# Shaping a nanobody against a DUF192 protein

A phenylalanine on a loop stands out in this site, nestled against both the framework and the binding loops (CDRs) of a nanobody. It belongs to the target, a DUF192 domain-containing protein from Bacillota.

Target sequence: MRIINRTKAAVLADNVEVAETWVTRLRGLMFRDRLQEKHCLILKPCNSIHTCFMRFNIDVLFVGDEGEILYLLENMPPFRFSPIVRKARFIIELPAHTISLTGTSLGDRLSNLKE

Starting nanobody: QVQLVESGGGLVQAGGSLRLSCAASGRTSSILLVGWFRQAPGKEREIVGAIIIGDGKAYYADSVRGRVTISRDYAQNTVYLQMNSLKPEDTAVYYCAAVVGSDDNGHDPPPNYLYWGQGTQVTVSS

The two are predicted to dock like this:
């Protein structure tokens, strides 16, 4: 499966991991060495995250019902908490700098992620 | 509110073992995971490891892998750090910290805050 920013015609990721249980969403990317380029973790359902015990920075997208980006965080460091984005249905965690390299911005529409 | 108190620190000879405890009180049902950290004089605080309370799975920093074990006693609201084969370089103040959920209005409270204990000194003599 690939995650595509349809608005910018850019591939954000081509290797997708999904965390759908409470425990897997809580764990996220804790203690991993890195998140490889074009890999992502989707937390679903989810509208806030933490980076406690992470070993690297990430980019974060908060995505609504229609695949729209409602909020984003670039280069988020370990040991931080995001705000709660109440309209977000899921969150995509991406390698740092993915947002800037793809020109991704608020309101962009992503591919359909109903899986 | 969550309060954390570390105990079990002290002076130990190199090669010895020590078990630290992190006792939690207050709204302990809101604790999602507990981490251990240490800070040696003149150094930045570093991660030792963490445990997810719900499934008991523990994770460790590379610098201590194989020498430490983190475990929980869910009934006593206590997390332990067992340290073996201690070296003078392990001398530090050891802290526990808890990531807690933000409210009571759901089964999956979002992580919201990190509470810190006040620390316990571990000194490893040569």
């Amino acid at each position: 499966m690939r995650i595509i920013n349809r608005t910018k015609a850019a591939v954000l990721a081509d290797n997708v991991e999904v965390a759908e249980t409470w425990v897997t969403r809580l764990r996220g990317l804790m203690f991993r060495d890195r998140l490889q380029e074009k890999h992502c973790l989707i937390l679903k359902p989810c509208n806030s995250i933490h980076t406690c015990f992470m070993r690297f920075n990430i980019d974060v997208l908060f995505v609504g019902d229609e695949g729209e980006i409602l909020y984003l965080l670039e280069n988020m460091p370990p040991f931080r908490f995001s705000p709660i984005v109440r309209k977000a249905r899921f969150i995509i965690e991406l390698p740092a700098h993915t947002i800037s390299l793809t020109g991704t911005s608020l309101g962009d529409r992503l591919s359909n992620l109903k899986e | 509110q969550v309060q954390l108190v570390e105990s079990g620190g002290g002076l130990v000879q190199a090669g010895g073992s020590l078990r630290l405890s992190c006792a939690a009180s207050g709204r302990t049902s809101s604790i999602l995971l507990v981490g251990w950290f240490r800070q040696a004089p003149g150094k930045e605080r570093e991660i030792v490891g963490a445990i997810i309370i719900g499934d008991g799975k523990a994770y460790y920093a590379d610098s201590v892998r194989g020498r430490v074990t983190i475990s929980r006693d869910y009934a006593q609201n206590t997390v332990y750090l067992q340290m073996n084969s201690l070296k003078p370089e392990d001398t530090a103040v050891y802290y526990c910290a808890a990531v807690v959920g933000s409210d009571d209005n759901g089964h999956d409270p979002p992580p919201n805050y990190l509470y810190w204990g006040q620390g316990t000194q571990v000194t490893v003599s040569s």

That residue is Phe53, joined on the target by Phe31, Phe79, Phe81 and a helix bearing Trp22, Val23, Leu26 and Arg27. All mutations are in the nanobody, which is numbered sequentially, and the starting design is the first lead. Every structure and binding effect here comes from a prediction model, not from laboratory measurement.

## Round 1

What happens in CDR3 with asparagine in place of Asp108, methionine in place of Asn112 and arginine in place of Tyr113?

Result: The variant is predicted to bind more weakly and is dropped. It has no reliable pose. Asparagine cannot keep Asp108's salt bridge to target Arg25, but any of the mutations could be responsible.

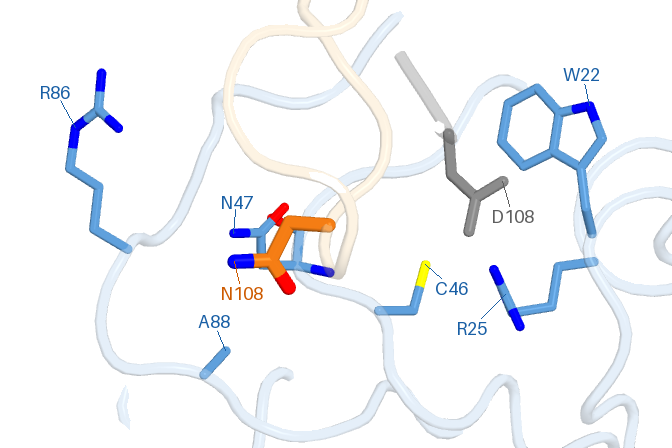
Asparagine (orange) in place of Asp108 (gray), overlaid on the earlier pose, with target residues including Trp22 and Arg25 in blue. The close-ups each come from a single predicted structure, whose polar contacts are dashed; only those that persist from model to model count as bonds in the text.

## Round 2

How does leucine in place of Pro110, in CDR3, fare?

Result: Predicted binding is essentially unchanged, so proline stays. Both nonpolar side chains rest against target Ile84.

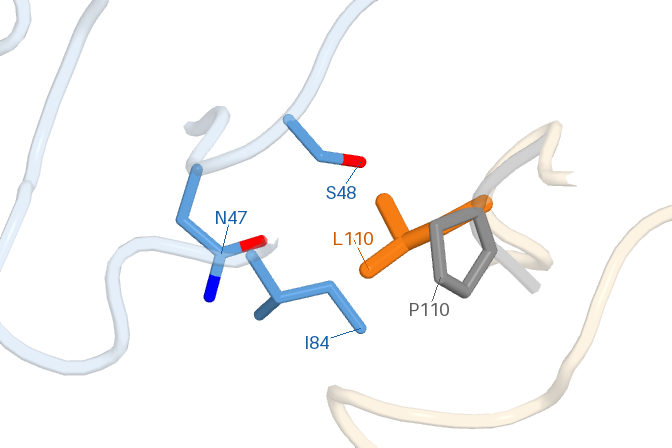
Leucine in place of Pro110, with target Asn47, Ser48 and Ile84.

## Round 3

What if glutamate in place of Lys57, in CDR2, accompanies leucine in place of Pro110?

Result: The pair is computed to be about neutral and is not kept. Glu57 turns a like-charge encounter with target Arg27 into a salt bridge, and CDR3 gains contacts with target Trp22, Leu26 and Phe53. The contacts do not explain why no benefit follows.

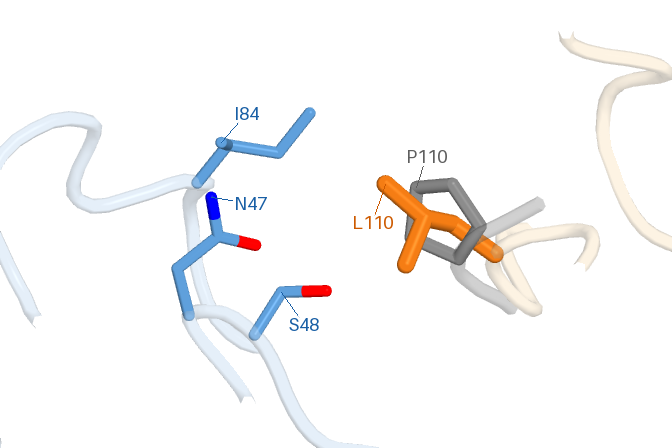
Leucine in place of Pro110, near target Asn47, Ser48 and Ile84.

## Round 4

What about valine in place of Ile52, in CDR2, and isoleucine in place of Leu114, in CDR3?

Result: They are predicted to destabilize the complex greatly and are discarded. Ile52 lies against target Arg27 and Leu114 against target Phe81, whereas the variant cannot be placed reliably. Side-chain length or branching may matter at either position.

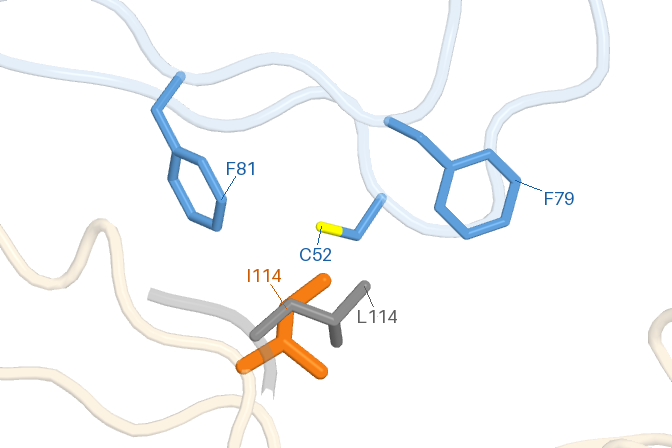
Isoleucine in place of Leu114, with target Cys52, Phe79 and Phe81.

## Round 5

What does leucine in place of Ser102 do in CDR3?

Result: It is computed to be strongly unfavorable, so serine stays. Ser102 has no consistent target contact and the variant's pose is uncertain, leaving the loss unexplained.

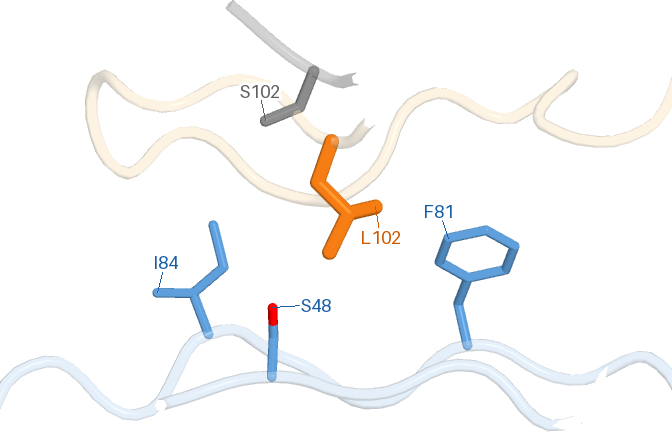
Leucine in place of Ser102, with target Ser48, Phe81 and Ile84.

## Round 6

What comes of asparagine in place of Gly35, serine in place of Ala50 and threonine in place of Tyr113, one in each CDR?

Result: This nanobody is predicted to bind far more weakly and is dropped. No dependable pose emerges. Gly35 grazes target Phe53, and Ala50 nestles against target Phe31 and Phe53. Larger, polar groups may suit those rings poorly, though no mutation is isolated.

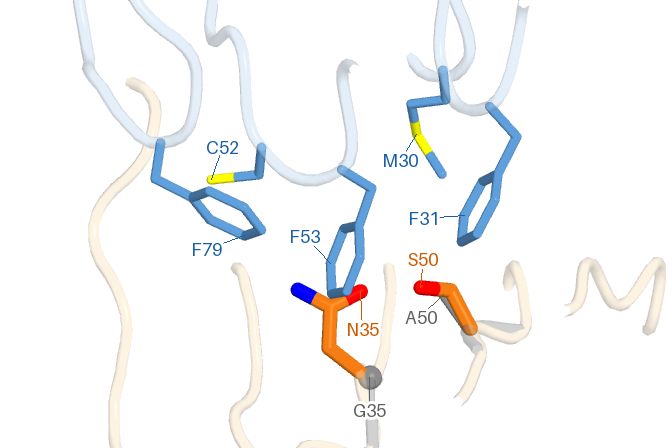
Serine in place of Ala50 and asparagine in place of Gly35, overlaid on the earlier pose near target Phe31 and Phe53.

## Round 7

How does arginine in place of Tyr113 behave alone?

Result: It is predicted to destabilize the complex severely, and tyrosine remains. Tyr113 only brushes target Phe81, yet the variant has no trustworthy pose. Perhaps the ring supports the shape of CDR3.

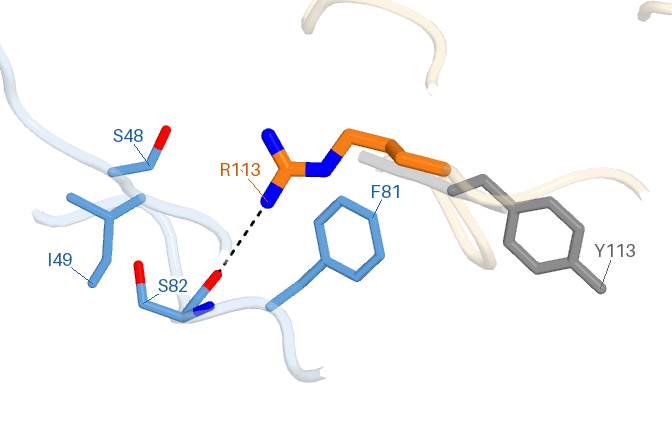
Arginine in place of Tyr113, with target Ile49, Phe81 and Ser82.

## Round 8

What follows from isoleucine in place of Leu33 in CDR1, with glycine in place of Asp103 and methionine in place of Asn112 in CDR3?

Result: The variant is predicted to bind more tightly and becomes the current lead. Ile33 keeps leucine's contacts with target Leu26, Met30 and Phe53, while position 103 remains out of steady contact. Met112 settles against target His50 and Phe81, where asparagine only grazed the latter. Better nonpolar packing may outweigh the loss of Val99's contact with target Phe81 and Asp108's with target Trp22 and Arg25, but this round cannot apportion credit.

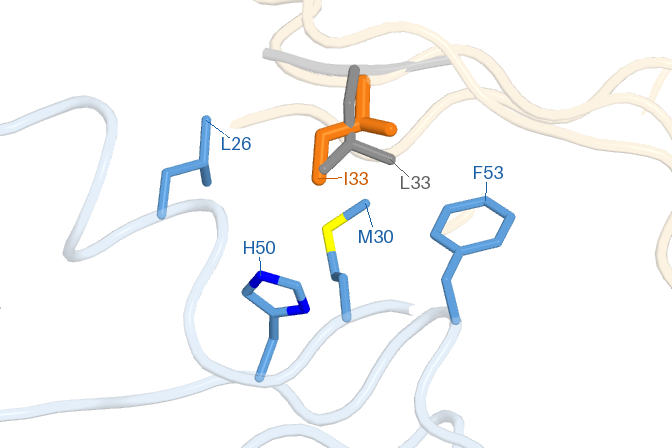
Isoleucine in place of Leu33, with target Leu26, Met30, His50 and Phe53.

## Round 9

How does CDR3 take asparagine in place of Asp108 and glutamate in place of Pro110?

Result: The pair is computed to be favorable, and both carry forward. Asn108 has no lasting target contact, and position 110 still only skims target Ile84. The gain may be indirect, since the nanobody's Asp104 now meets target Trp22 and forms a salt bridge with target Arg25.

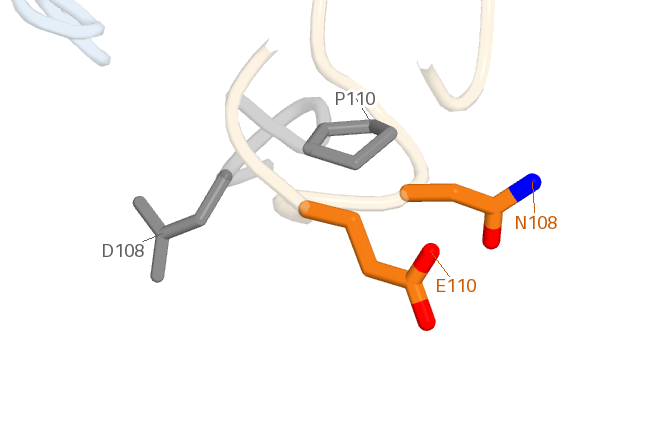
Asparagine in place of Asp108 and glutamate in place of Pro110, with the previous nanobody overlaid on the new pose.

## Round 10

What is the effect of tryptophan in place of Asp55, in CDR2?

Result: The mutant is predicted to bind much more weakly and is set aside. Tryptophan still touches target Val23 but gives up aspartate's salt bridge with target Arg27, and the nanobody's Leu32 loses target Trp22. Lost charge, added bulk or both may be responsible.

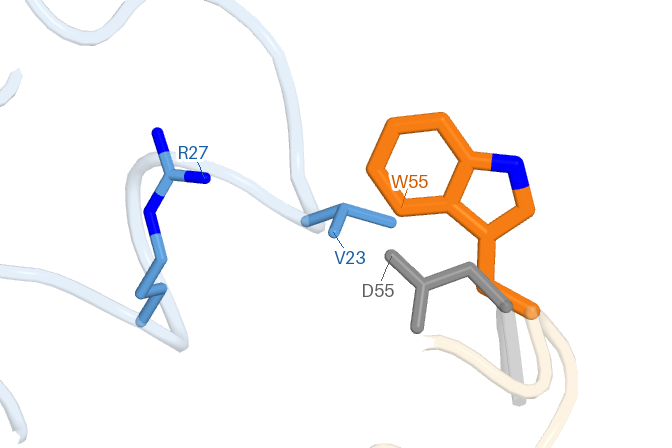
Tryptophan in place of Asp55, with target Val23 and Arg27.

## Round 11

What about leucine in place of Glu110?

Result: Leucine is predicted to stabilize the complex and joins the current lead. Both residues merely graze target Ile84, so contacts offer little explanation. Since leucine earlier only matched proline, removing the charge may be what helps.

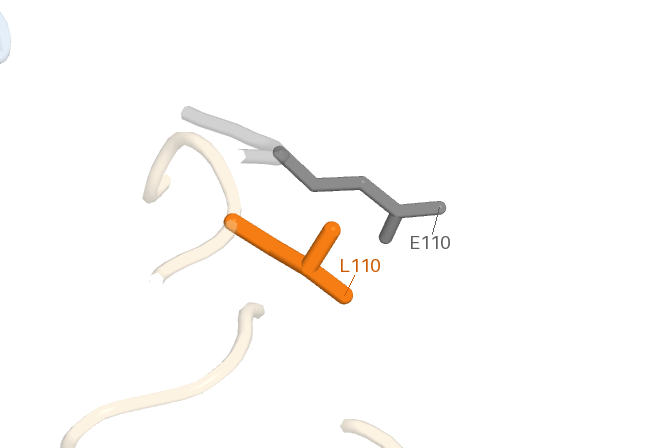
Leucine in place of Glu110.

## Round 12

What happens with glycine in place of Ser30 in CDR1, plus aspartate in place of Asn105 and phenylalanine in place of Met112 in CDR3?

Result: The combination is computed to be unfavorable, and the current lead stands. Positions 30 and 105 make no steady target contact before or after. Phe112 keeps target Phe81 and adds target Ile49 and His50, but the nanobody's Asp62 loses a salt bridge with target Arg55. Broader local packing need not improve the whole interface.

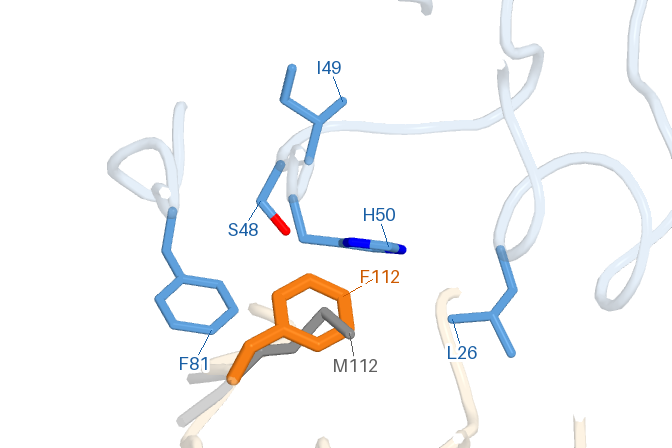
Phenylalanine in place of Met112, with target Ile49, His50 and Phe81.

## Round 13

How does tyrosine in place of Ala50 fare in CDR2?

Result: It is predicted to destabilize the complex greatly, so alanine stays. Tyrosine keeps target Phe31 but trades Phe53 for Met30. Although CDR3 gains contacts, framework Ile47 loses target Phe79 and Asp62 loses its bridge to target Arg55. The large ring probably shifts a closely fitted surface.

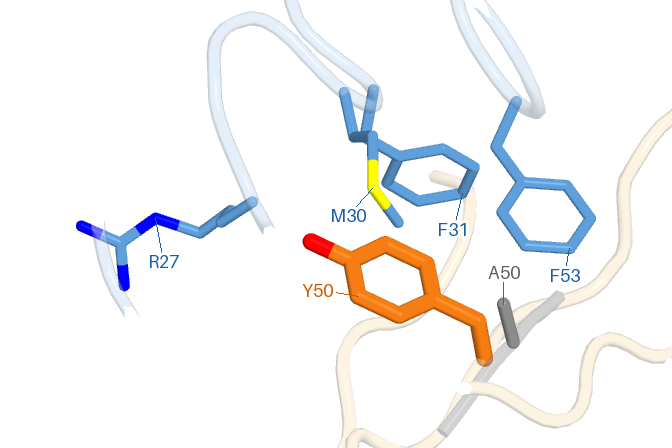
Tyrosine in place of Ala50, with target Met30, Phe31 and Phe53.

## Round 14

What does leucine in place of Ile33, restoring the starting residue, do?

Result: The reversal is computed to be strongly unfavorable, and isoleucine is retained. Ile33 sits against target Leu26, Met30 and Phe53, while the leucine variant has no reliable pose. Branching close to the backbone appears important in the current lead, although the starting design accommodates leucine.

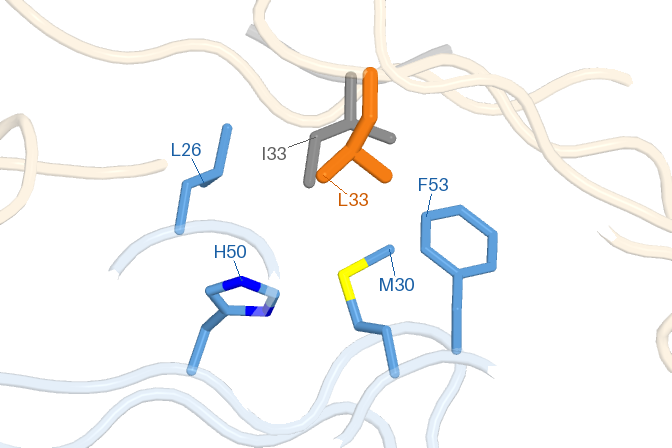
Leucine in place of Ile33, with target Leu26, Met30 and Phe53.

## Round 15

What comes of isoleucine in place of Ser102?

Result: Predicted binding stays about level, and serine is kept. Neither residue steadily touches the target. The contrast with leucine in round 5 could reflect side-chain shape or the different lead.

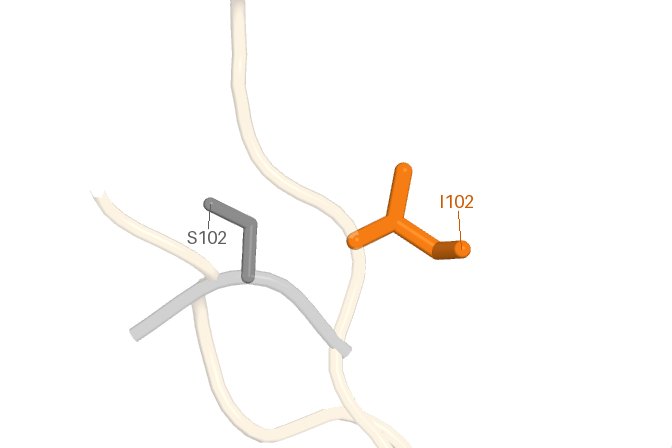
Isoleucine in place of Ser102.

## Round 16

How does aspartate in place of His107, in CDR3, compare?

Result: The mutation is computed to make little difference and is not adopted. Neither side chain engages the target consistently, which may explain why.

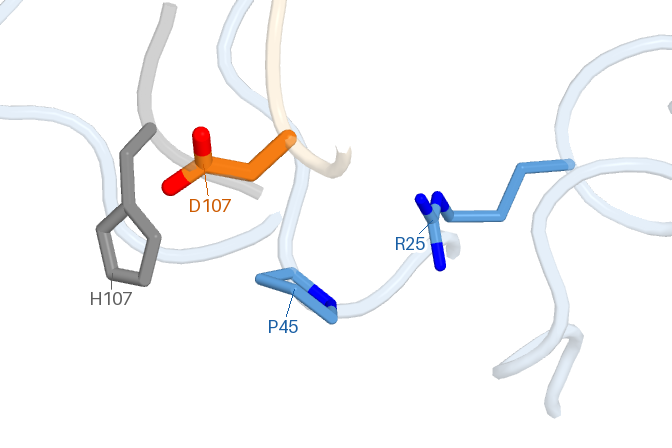
Aspartate in place of His107, with target Arg25 and Pro45 and the previous nanobody overlaid on the new pose.

## Round 17

What if leucine in place of Ser102 joins proline in place of Tyr113?

Result: This variant is predicted to bind far more weakly and is dropped. Its pose is uncertain, although Ser102 has no steady contact to lose and Tyr113 only brushes target Phe81. Either mutation might distort CDR3.

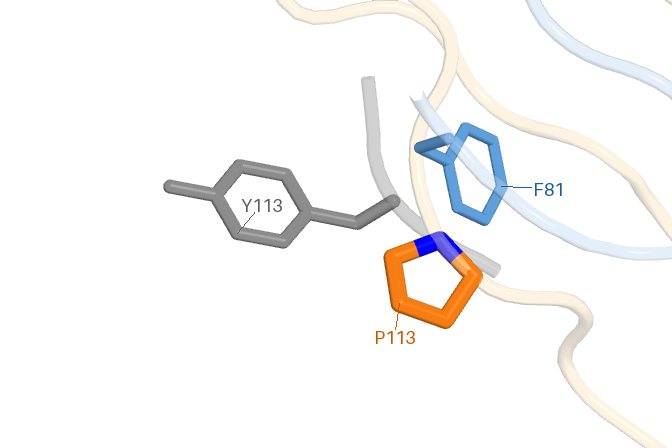
Proline in place of Tyr113, with target Phe81.

## What this target wants

The best design comes from round 11 and is predicted to bind far more tightly than the start, with a confidently modelled interface. It carries Ile33, Gly103, Asn108, Leu110 and Met112.

Final nanobody: QVQLVESGGGLVQAGGSLRLSCAASGRTSSILIVGWFRQAPGKEREIVGAIIIGDGKAYYADSVRGRVTISRDYAQNTVYLQMNSLKPEDTAVYYCAAVVGSGDNGHNPLPMYLYWGQGTQVTVSS

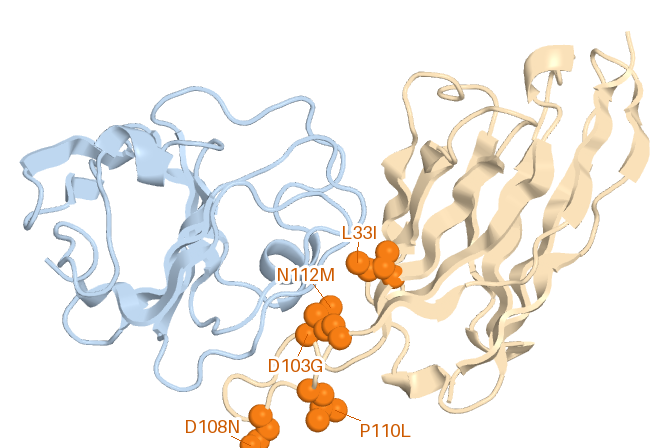
The final complex, with the target pale blue, the nanobody pale orange and the mutated side chains as orange spheres.

The predictions favor a closely fitted nonpolar surface. The nanobody's Phe37, Ile47 and small Ala50 cover the target patch of Phe31, Phe53 and Phe79. Leu32 and Ile33 meet the target helix, with isoleucine preferred at 33, while Val99, Met112 and Leu114 gather around target Phe81. The nanobody's Ile52 and Tyr59 lie against target Arg27, and its acidic Asp62 pairs with target Arg55.

They also favor keeping the nanobody's Asp55, Ser102 and Tyr113, and choosing leucine over glutamate at 110. They weigh against bulky rings at 50 and 55, and against assuming that a residue is free to change because it hardly touches the target.